Scientist: The target is the flagellar protein FliS from Actinomycetes: MSADPRARYLHQRVMTATPGQRVVMLYDRLALDLTRADDALADTVSDVYSAGQHVDHAMQIVAELAGSLRHERGGPADNLASIYYYLLGELTAVRGGATARLAGARDIVGTLRDAWSTAVTSTMAPAAAGAWVG

The starting binder is: MIPSPDEITKILKSPNKSKEKIKEILAEEYIIILKTPDPNELLELARVLEILADDVDDEEERKELYEFARELREEYRRR

Co-folded model of the target and the binder:
């Protein structure tokens, strides 16, 4: 057991988080990665190496989000999986030099993050009417 | 009706209109995700710790978070 308060705090935060809260944590880091990539590319002398590292980390997070979905073909998470695969394609294109696509990817990530944050802070999701059944 | 994957891709390519539709989709999908137990949760927790550790500037704290993740992976293997 670590004596370091910050590492122990983050460990406990992850271990006590609900699945929804963990997704928000990943979205926060994903959004930060893409902001850092955009900042690196916006410098007068564009730092493509640094931007590439940030995009690679972002792609790892999107892949983890997609891989953590428990989905069967035609199952209830197909739409979310499609969004994640679309994002991976856009970030792959950015990594390959299509840097103009980064802004659209950032906008999508922000929208996903806001939607998850809102859903997590709510005790009753908008799709659920009244008490939970089942 | 939940939109098809092709319809979602078209919405995502229309940035000014995508936000509200994506939020509707996520509200429906959120419930499904929460109701679906994950038998590999220890592996998921380890992955989340590893990803969050990359955001920690202090090298020794970062290494400690990776050690927590390694312990979770070892526990998974013992089950």

Colleague: All structures and binding outcomes here are computational estimates, and none has been measured.

Scientist: Binder Ile25 rests on target Asn79, and Leu49 on target His11 and Val14. After Ile25→Asn and Leu49→Phe, is predicted binding up, down or flat?

Colleague: Down sharply. No reliable complex emerges, so the cause is unclear, and we keep the starting design as the parent.

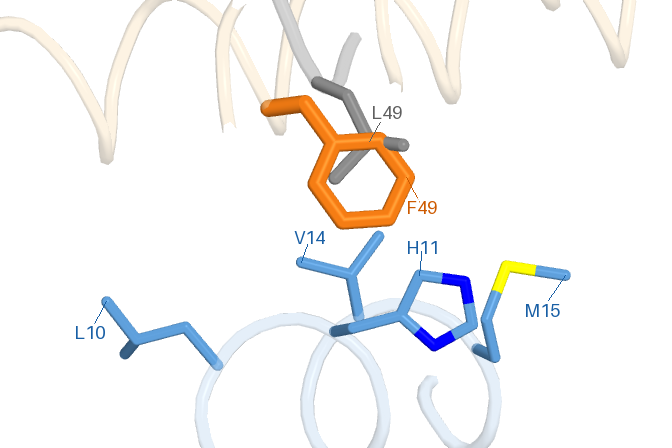
Leu49→Phe near target His11 and Val14, with the old side chain gray, the new one orange and target residues blue. These views use one predicted model apiece and draw its polar contacts as dashes; only those that persist from model to model count as bonds in the text.

Scientist: Glu44, in the binder's third helix, forms a salt bridge with target Arg22. Would Glu44→His make a stronger or weaker binder?

Colleague: Stronger, by prediction, so this becomes the parent. Histidine lies against target Ser68, and binder Glu29 reaches target Leu69. The adjusted packing may outweigh the lost charge pair.

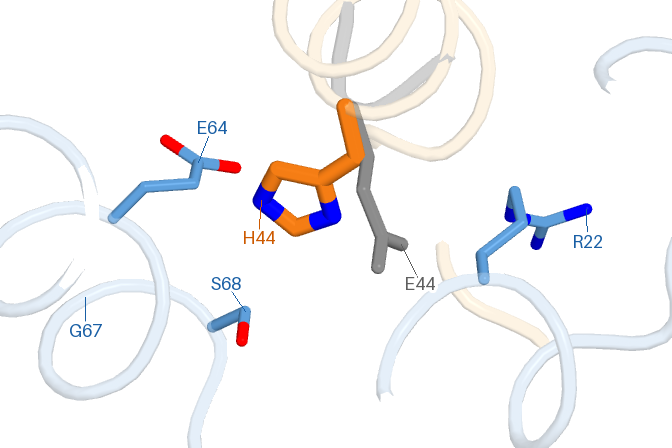
Glu44→His near target Arg22, Glu64 and Ser68.

Scientist: In the second helix, Lys23 meets target Ala115, Ala27 grazes Ala119, and Glu28 and Ile32 share Pro76, with Ile32 also reaching Arg70 and Glu72. Does combining Lys23→Glu, Ala27→Gly, Glu28→Gln and Ile32→Val outperform the parent?

Colleague: No, it is predicted to underperform badly. Gln28 and Val32 both leave target Pro76. Glycine may also loosen the helix, but these effects can't be separated.

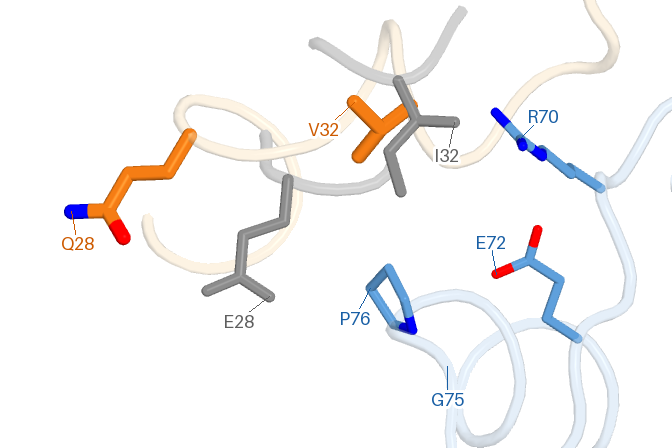
Ile32→Val and Glu28→Gln near target Arg70, Glu72 and Pro76.

Scientist: First-helix Leu12 sits against target Ile83 and Ile108. Does Leu12→Phe reduce binding?

Colleague: No, predicted binding holds. The ring keeps both partners and adds target Thr111, so this hydrophobic patch seems to accept extra bulk without rewarding it. Leucine stays.

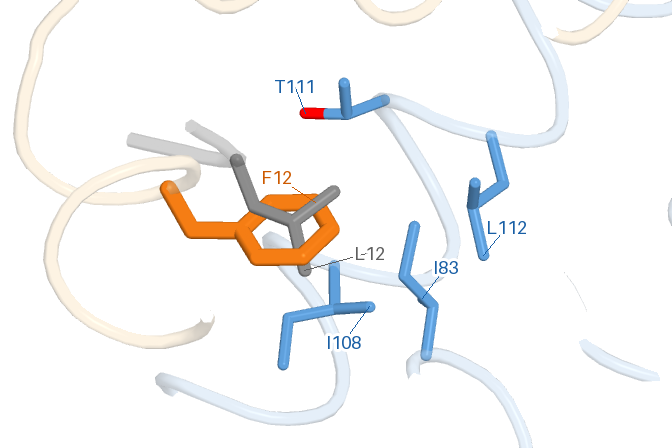
Leu12→Phe near target Ile83, Ile108 and Thr111.

Scientist: Ile25 touches target Asn79, Val48 touches Val14 and Leu26, and Leu65 touches Ala7, Leu10 and His11, while loop residue Asp58 has no steady partner. Is binding better or worse with Ile25→Met, Val48→Trp, Asp58→His and Leu65→Trp?

Colleague: Worse, as modelled. Met25 and Trp48 reach more of the target, but Trp65 keeps only target Leu10. The bulky rings may disturb neighbouring packing.

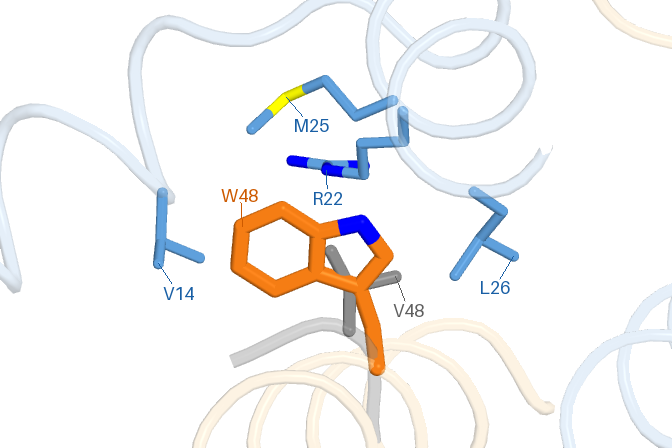
Val48→Trp near target Val14, Arg22, Met25 and Leu26.

Scientist: Leu34, in the second helix, makes no lasting target contact. Up, down or flat after Leu34→Glu?

Colleague: Up in the prediction, and we carry it forward. Glutamate hydrogen-bonds to target Thr18 and the backbone of Gly20. A carboxylate probably suits these polar groups, which leucine's side chain cannot bond with.

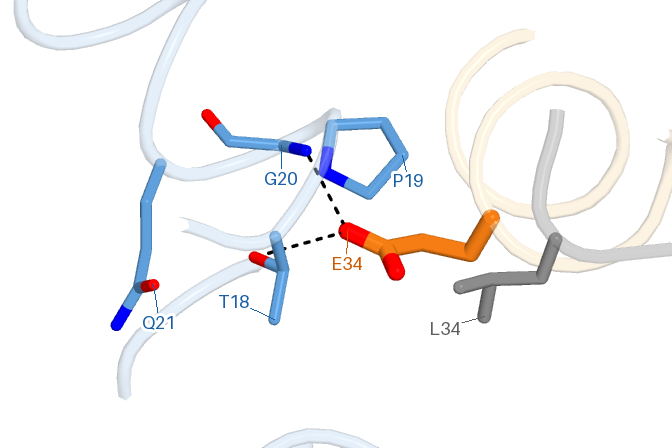
Leu34→Glu near target Thr18 and Gly20.

Scientist: Lys23 now just brushes target Ala115, and Glu61 lies by target Asp4, Arg6 and Ala7, with Val48 and Leu65 placed as before. Stronger or weaker with Lys23→Trp, Val48→Trp, Glu61→Lys and Leu65→Met?

Colleague: Much weaker, computationally, although both tryptophans add contacts and the like-charge pairing with target Asp4 disappears. Residues 61 and 65 both leave target Ala7. Trp48 and the loss of Leu65 recur in a weaker variant, but neither is isolated.

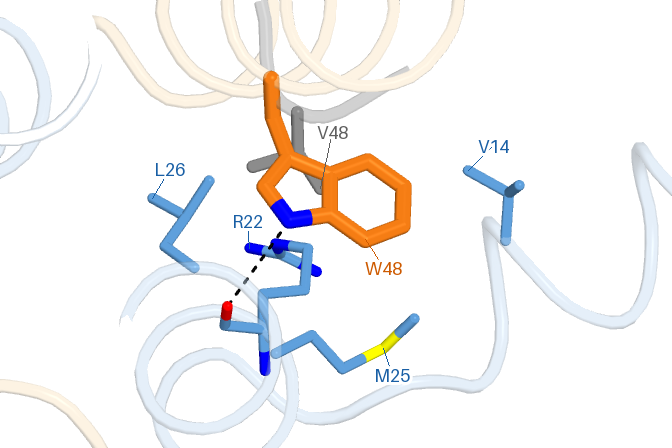
Val48→Trp near target Val14, Arg22, Met25 and Leu26.

Scientist: Third-helix Leu52 contacts target Leu10. Is it correct that Leu52→Met outperforms the parent?

Colleague: Incorrect; they are predicted to be on par. Methionine shifts to target Met25, apparently trading one hydrophobic contact for another. The parent stands.

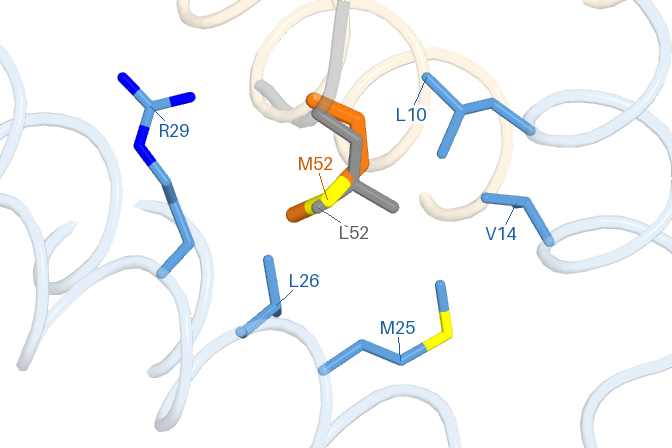
Leu52→Met near target Leu10 and Met25.

Scientist: Thr9 touches target Tyr86, Glu34 bonds to Thr18 and Gly20, Pro39 skims Arg70, and Asp54 bonds to His57. Do Thr9→Trp, Glu34→Ile, Pro39→Lys and Asp54→Arg reduce binding?

Colleague: Yes, the predicted drop is large. Ile34 cannot make glutamate's hydrogen bonds, and Arg54 bonds to target Gln60 instead of His57. Losing Glu34 plausibly contributes, though the others may too.

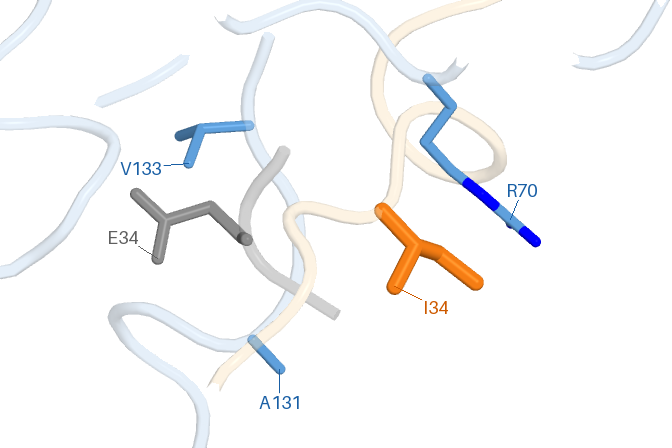
Glu34→Ile near target Arg70, Ala131 and Val133, with the old binder laid onto the new pose.

Scientist: Loop residue Val56 only grazes target Leu10. Does Val56→Ala leave binding better or worse?

Colleague: Neither; modelled binding is about equal. Alanine loses a contact that probably matters little. Valine remains.

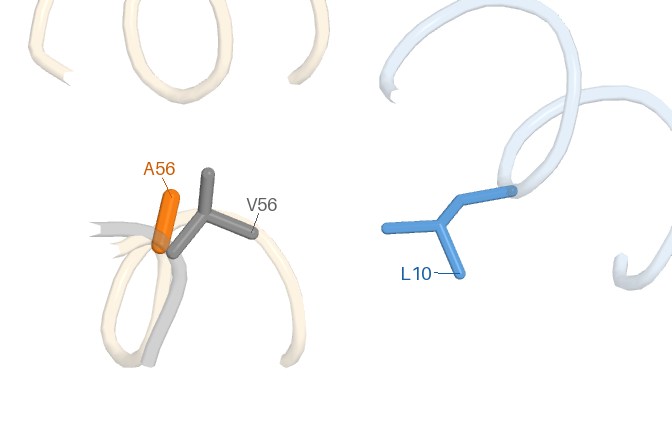
Val56→Ala near target Leu10.

Scientist: Second-helix Ile22 nestles against target Thr111 and Leu112. Where does Ile22→Gln send binding: up, down or nowhere?

Colleague: Down, by prediction. Glutamine touches the same residues, but its polar amide is likely a poor match for this largely hydrophobic surface.

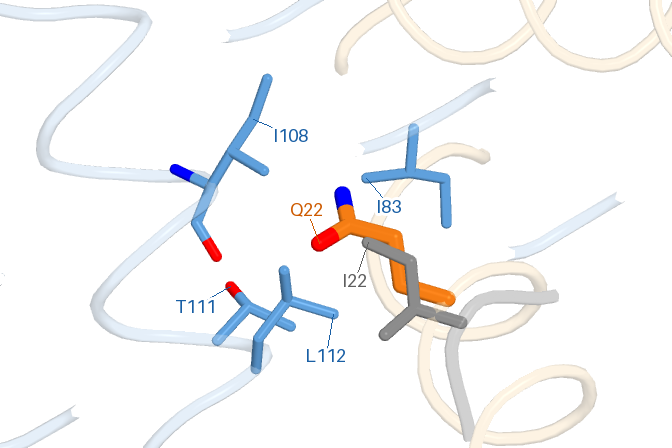
Ile22→Gln near target Thr111 and Leu112.

Scientist: Asp55 lies on target Arg29 and forms a salt bridge with Arg36. Would you call Asp55→Glu stronger or weaker?

Colleague: Neither; the prediction is comparable. The longer side chain loses that bridge, while binder Asp54 gains one with target Arg29, perhaps compensating. We keep aspartate.

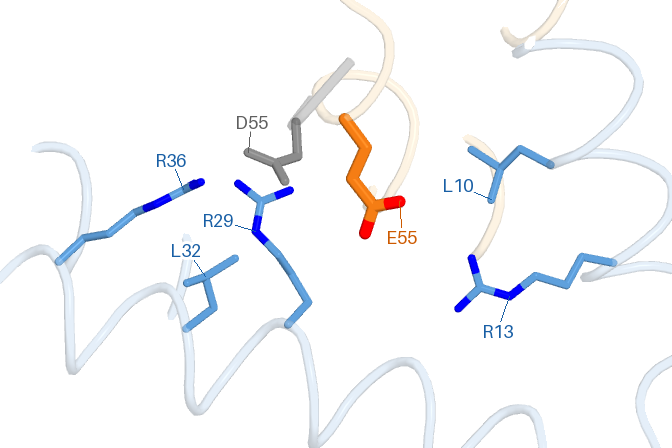
Asp55→Glu near target Arg29 and Arg36.

Scientist: Lys13 brushes target Tyr86, Glu28 touches Pro76, Arg47 pairs with Glu64, and Leu52 meets Leu10. Does the variant with Lys13→Arg, Glu28→Ile, Arg47→Lys and Leu52→Phe beat the parent?

Colleague: No, predicted performance is level, so it isn't kept. Phe52 adds target Met25 and Arg29, and Lys47 bonds to target Gln60, but the salt bridges to target Glu64 and Arg36 go. Gains and losses may cancel.

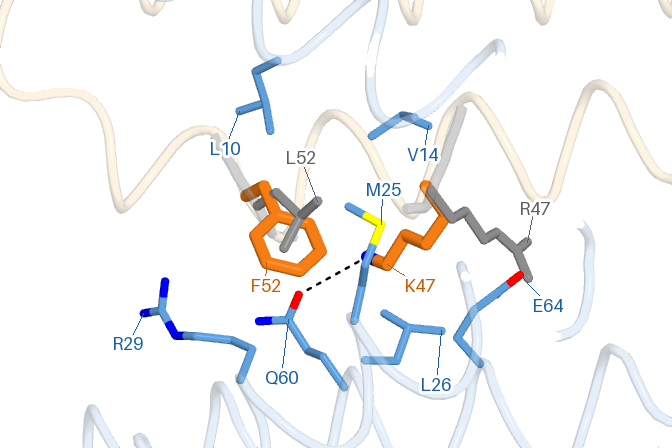
Leu52→Phe and Arg47→Lys near target Leu10, Met25, Arg29, Gln60 and Glu64.

Scientist: Ile33 contacts target Pro19 and Trp116, and Leu45 covers target Val14, Met15 and Arg22. Do Ile33→Val and Leu45→Lys reduce binding?

Colleague: No, they increase predicted binding and give a new parent. Both retain their partners. Lys45 also hydrogen-bonds to the backbone of target Met15, despite the like charge of Arg22 nearby. Its carbon chain may stand in for leucine while its tip bonds, though Val33 could share the credit.

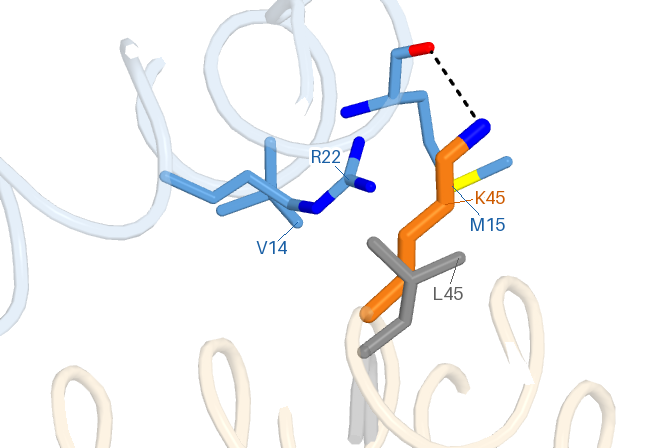
Leu45→Lys near target Val14, Met15 and Arg22.

Scientist: First-helix Pro5 skims target Ser82, and fourth-helix Leu72 rests on target Met15. Better or worse with Pro5→Leu and Leu72→Ile?

Colleague: About equal in the model. Leu5 sits more fully against Ser82 and Ile72 keeps Met15, seemingly too small a change to matter. Neither is retained.

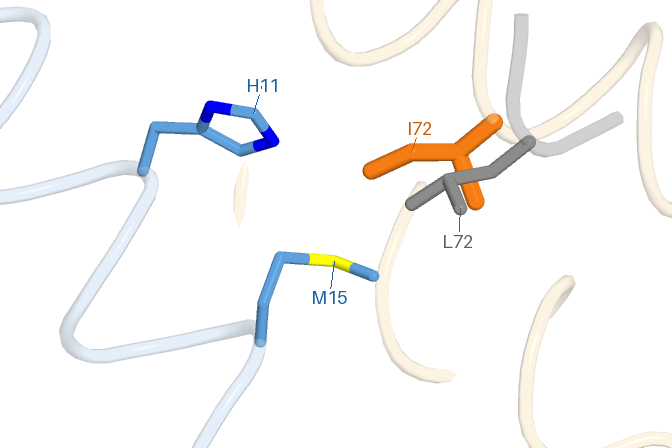
Leu72→Ile near target His11 and Met15.

Scientist: Loop residue Thr36 lightly touches target Arg70. Up, down or flat with Thr36→Asp?

Colleague: Predicted binding goes down, even though aspartate gains a salt bridge and a backbone hydrogen bond with Arg70. The contacts don't explain the decline.

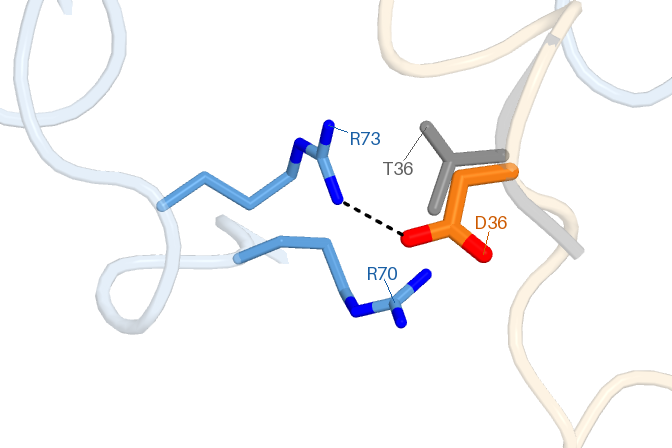
Thr36→Asp near target Arg70 and Arg73.

Scientist: Ile2, near the binder's N-terminus, brushes target Gly74, Gly75 and Asn79. Would Ile2→Gly be stronger or weaker?

Colleague: Comparable, as computed. Those glancing contacts vanish, as does binder Glu34's bond to target Gly20, suggesting that neither is essential here. The parent is unchanged.

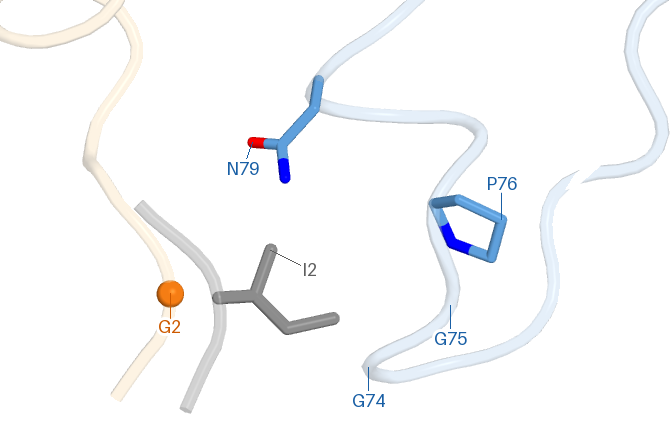
Ile2→Gly near target Gly74, Gly75 and Asn79.

Scientist: Pro3 grazes target Asn79. Leu26 and Glu29 share target Leu80 and Trp116, with Leu26 also on Leu112 and Ala115. Val48 meets target Val14, Arg22, Met25 and Leu26. Do Pro3→Leu, Leu26→Val, Glu29→Gly and Val48→Glu together outperform the parent?

Colleague: They do in the prediction, and all are kept. Leu3 packs against target Asn79 and bonds to it through the backbone. Glu48 forms a salt bridge with target Arg22, despite the like charge of target Glu64. Val26 and Gly29 touch less, but may make room for binder Ile25, which now reaches target Ile83. No mutation can be credited alone.

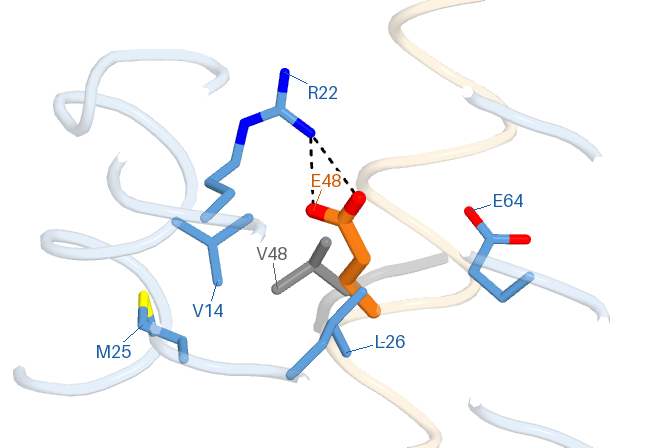
Val48→Glu near target Arg22, Leu26 and Glu64.

Scientist: Which design is best overall?

Colleague: That last variant, which has a confidently modelled interface and is predicted to bind far better than the start: MILSPDEITKILKSPNKSKEKIKEIVAEGYIIVEKTPDPNELLHKARELEILADDVDDEEERKELYEFARELREEYRRR

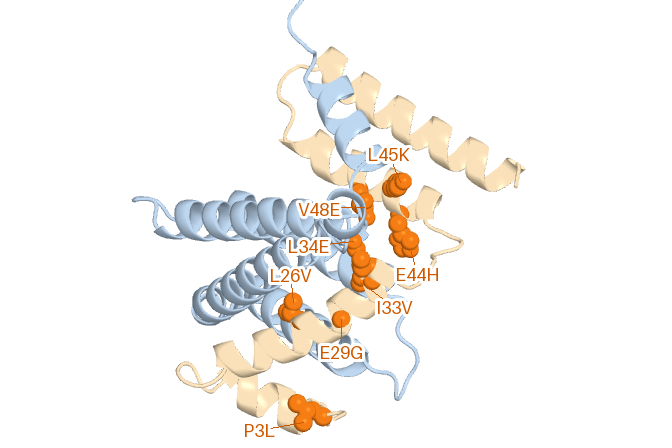
The final complex, with the target pale blue, the binder pale orange and side chains that differ from the start as orange spheres.

Scientist: So what does FliS want from a binder?

Colleague: The predictions favor hydrophobic packing along two surfaces. Binder Ile8, Leu12, Ile22, Ile25, Val26, Tyr30 and Val33 cover the target patch around Ile83, Leu112 and Trp116. Binder Leu49, Ile51, Leu65, Phe68 and Leu72 cover the one around Leu10, His11, Met15 and Ile61.

They also favor well-placed polar groups. The clearest cases are binder Glu34, by target Thr18 and Gly20, and His44, by target Ser68. Lys45 and Glu48, both near target Arg22, are supported only in combination with other mutations. Binder positions 12 and 52 tolerate other hydrophobic residues, and 2 and 56 tolerate smaller ones.

Avoid glutamine at binder position 22 and aspartate at 36, and be wary of tryptophan at 48 or replacing Leu65. An extra contact or salt bridge does not by itself mean better predicted binding.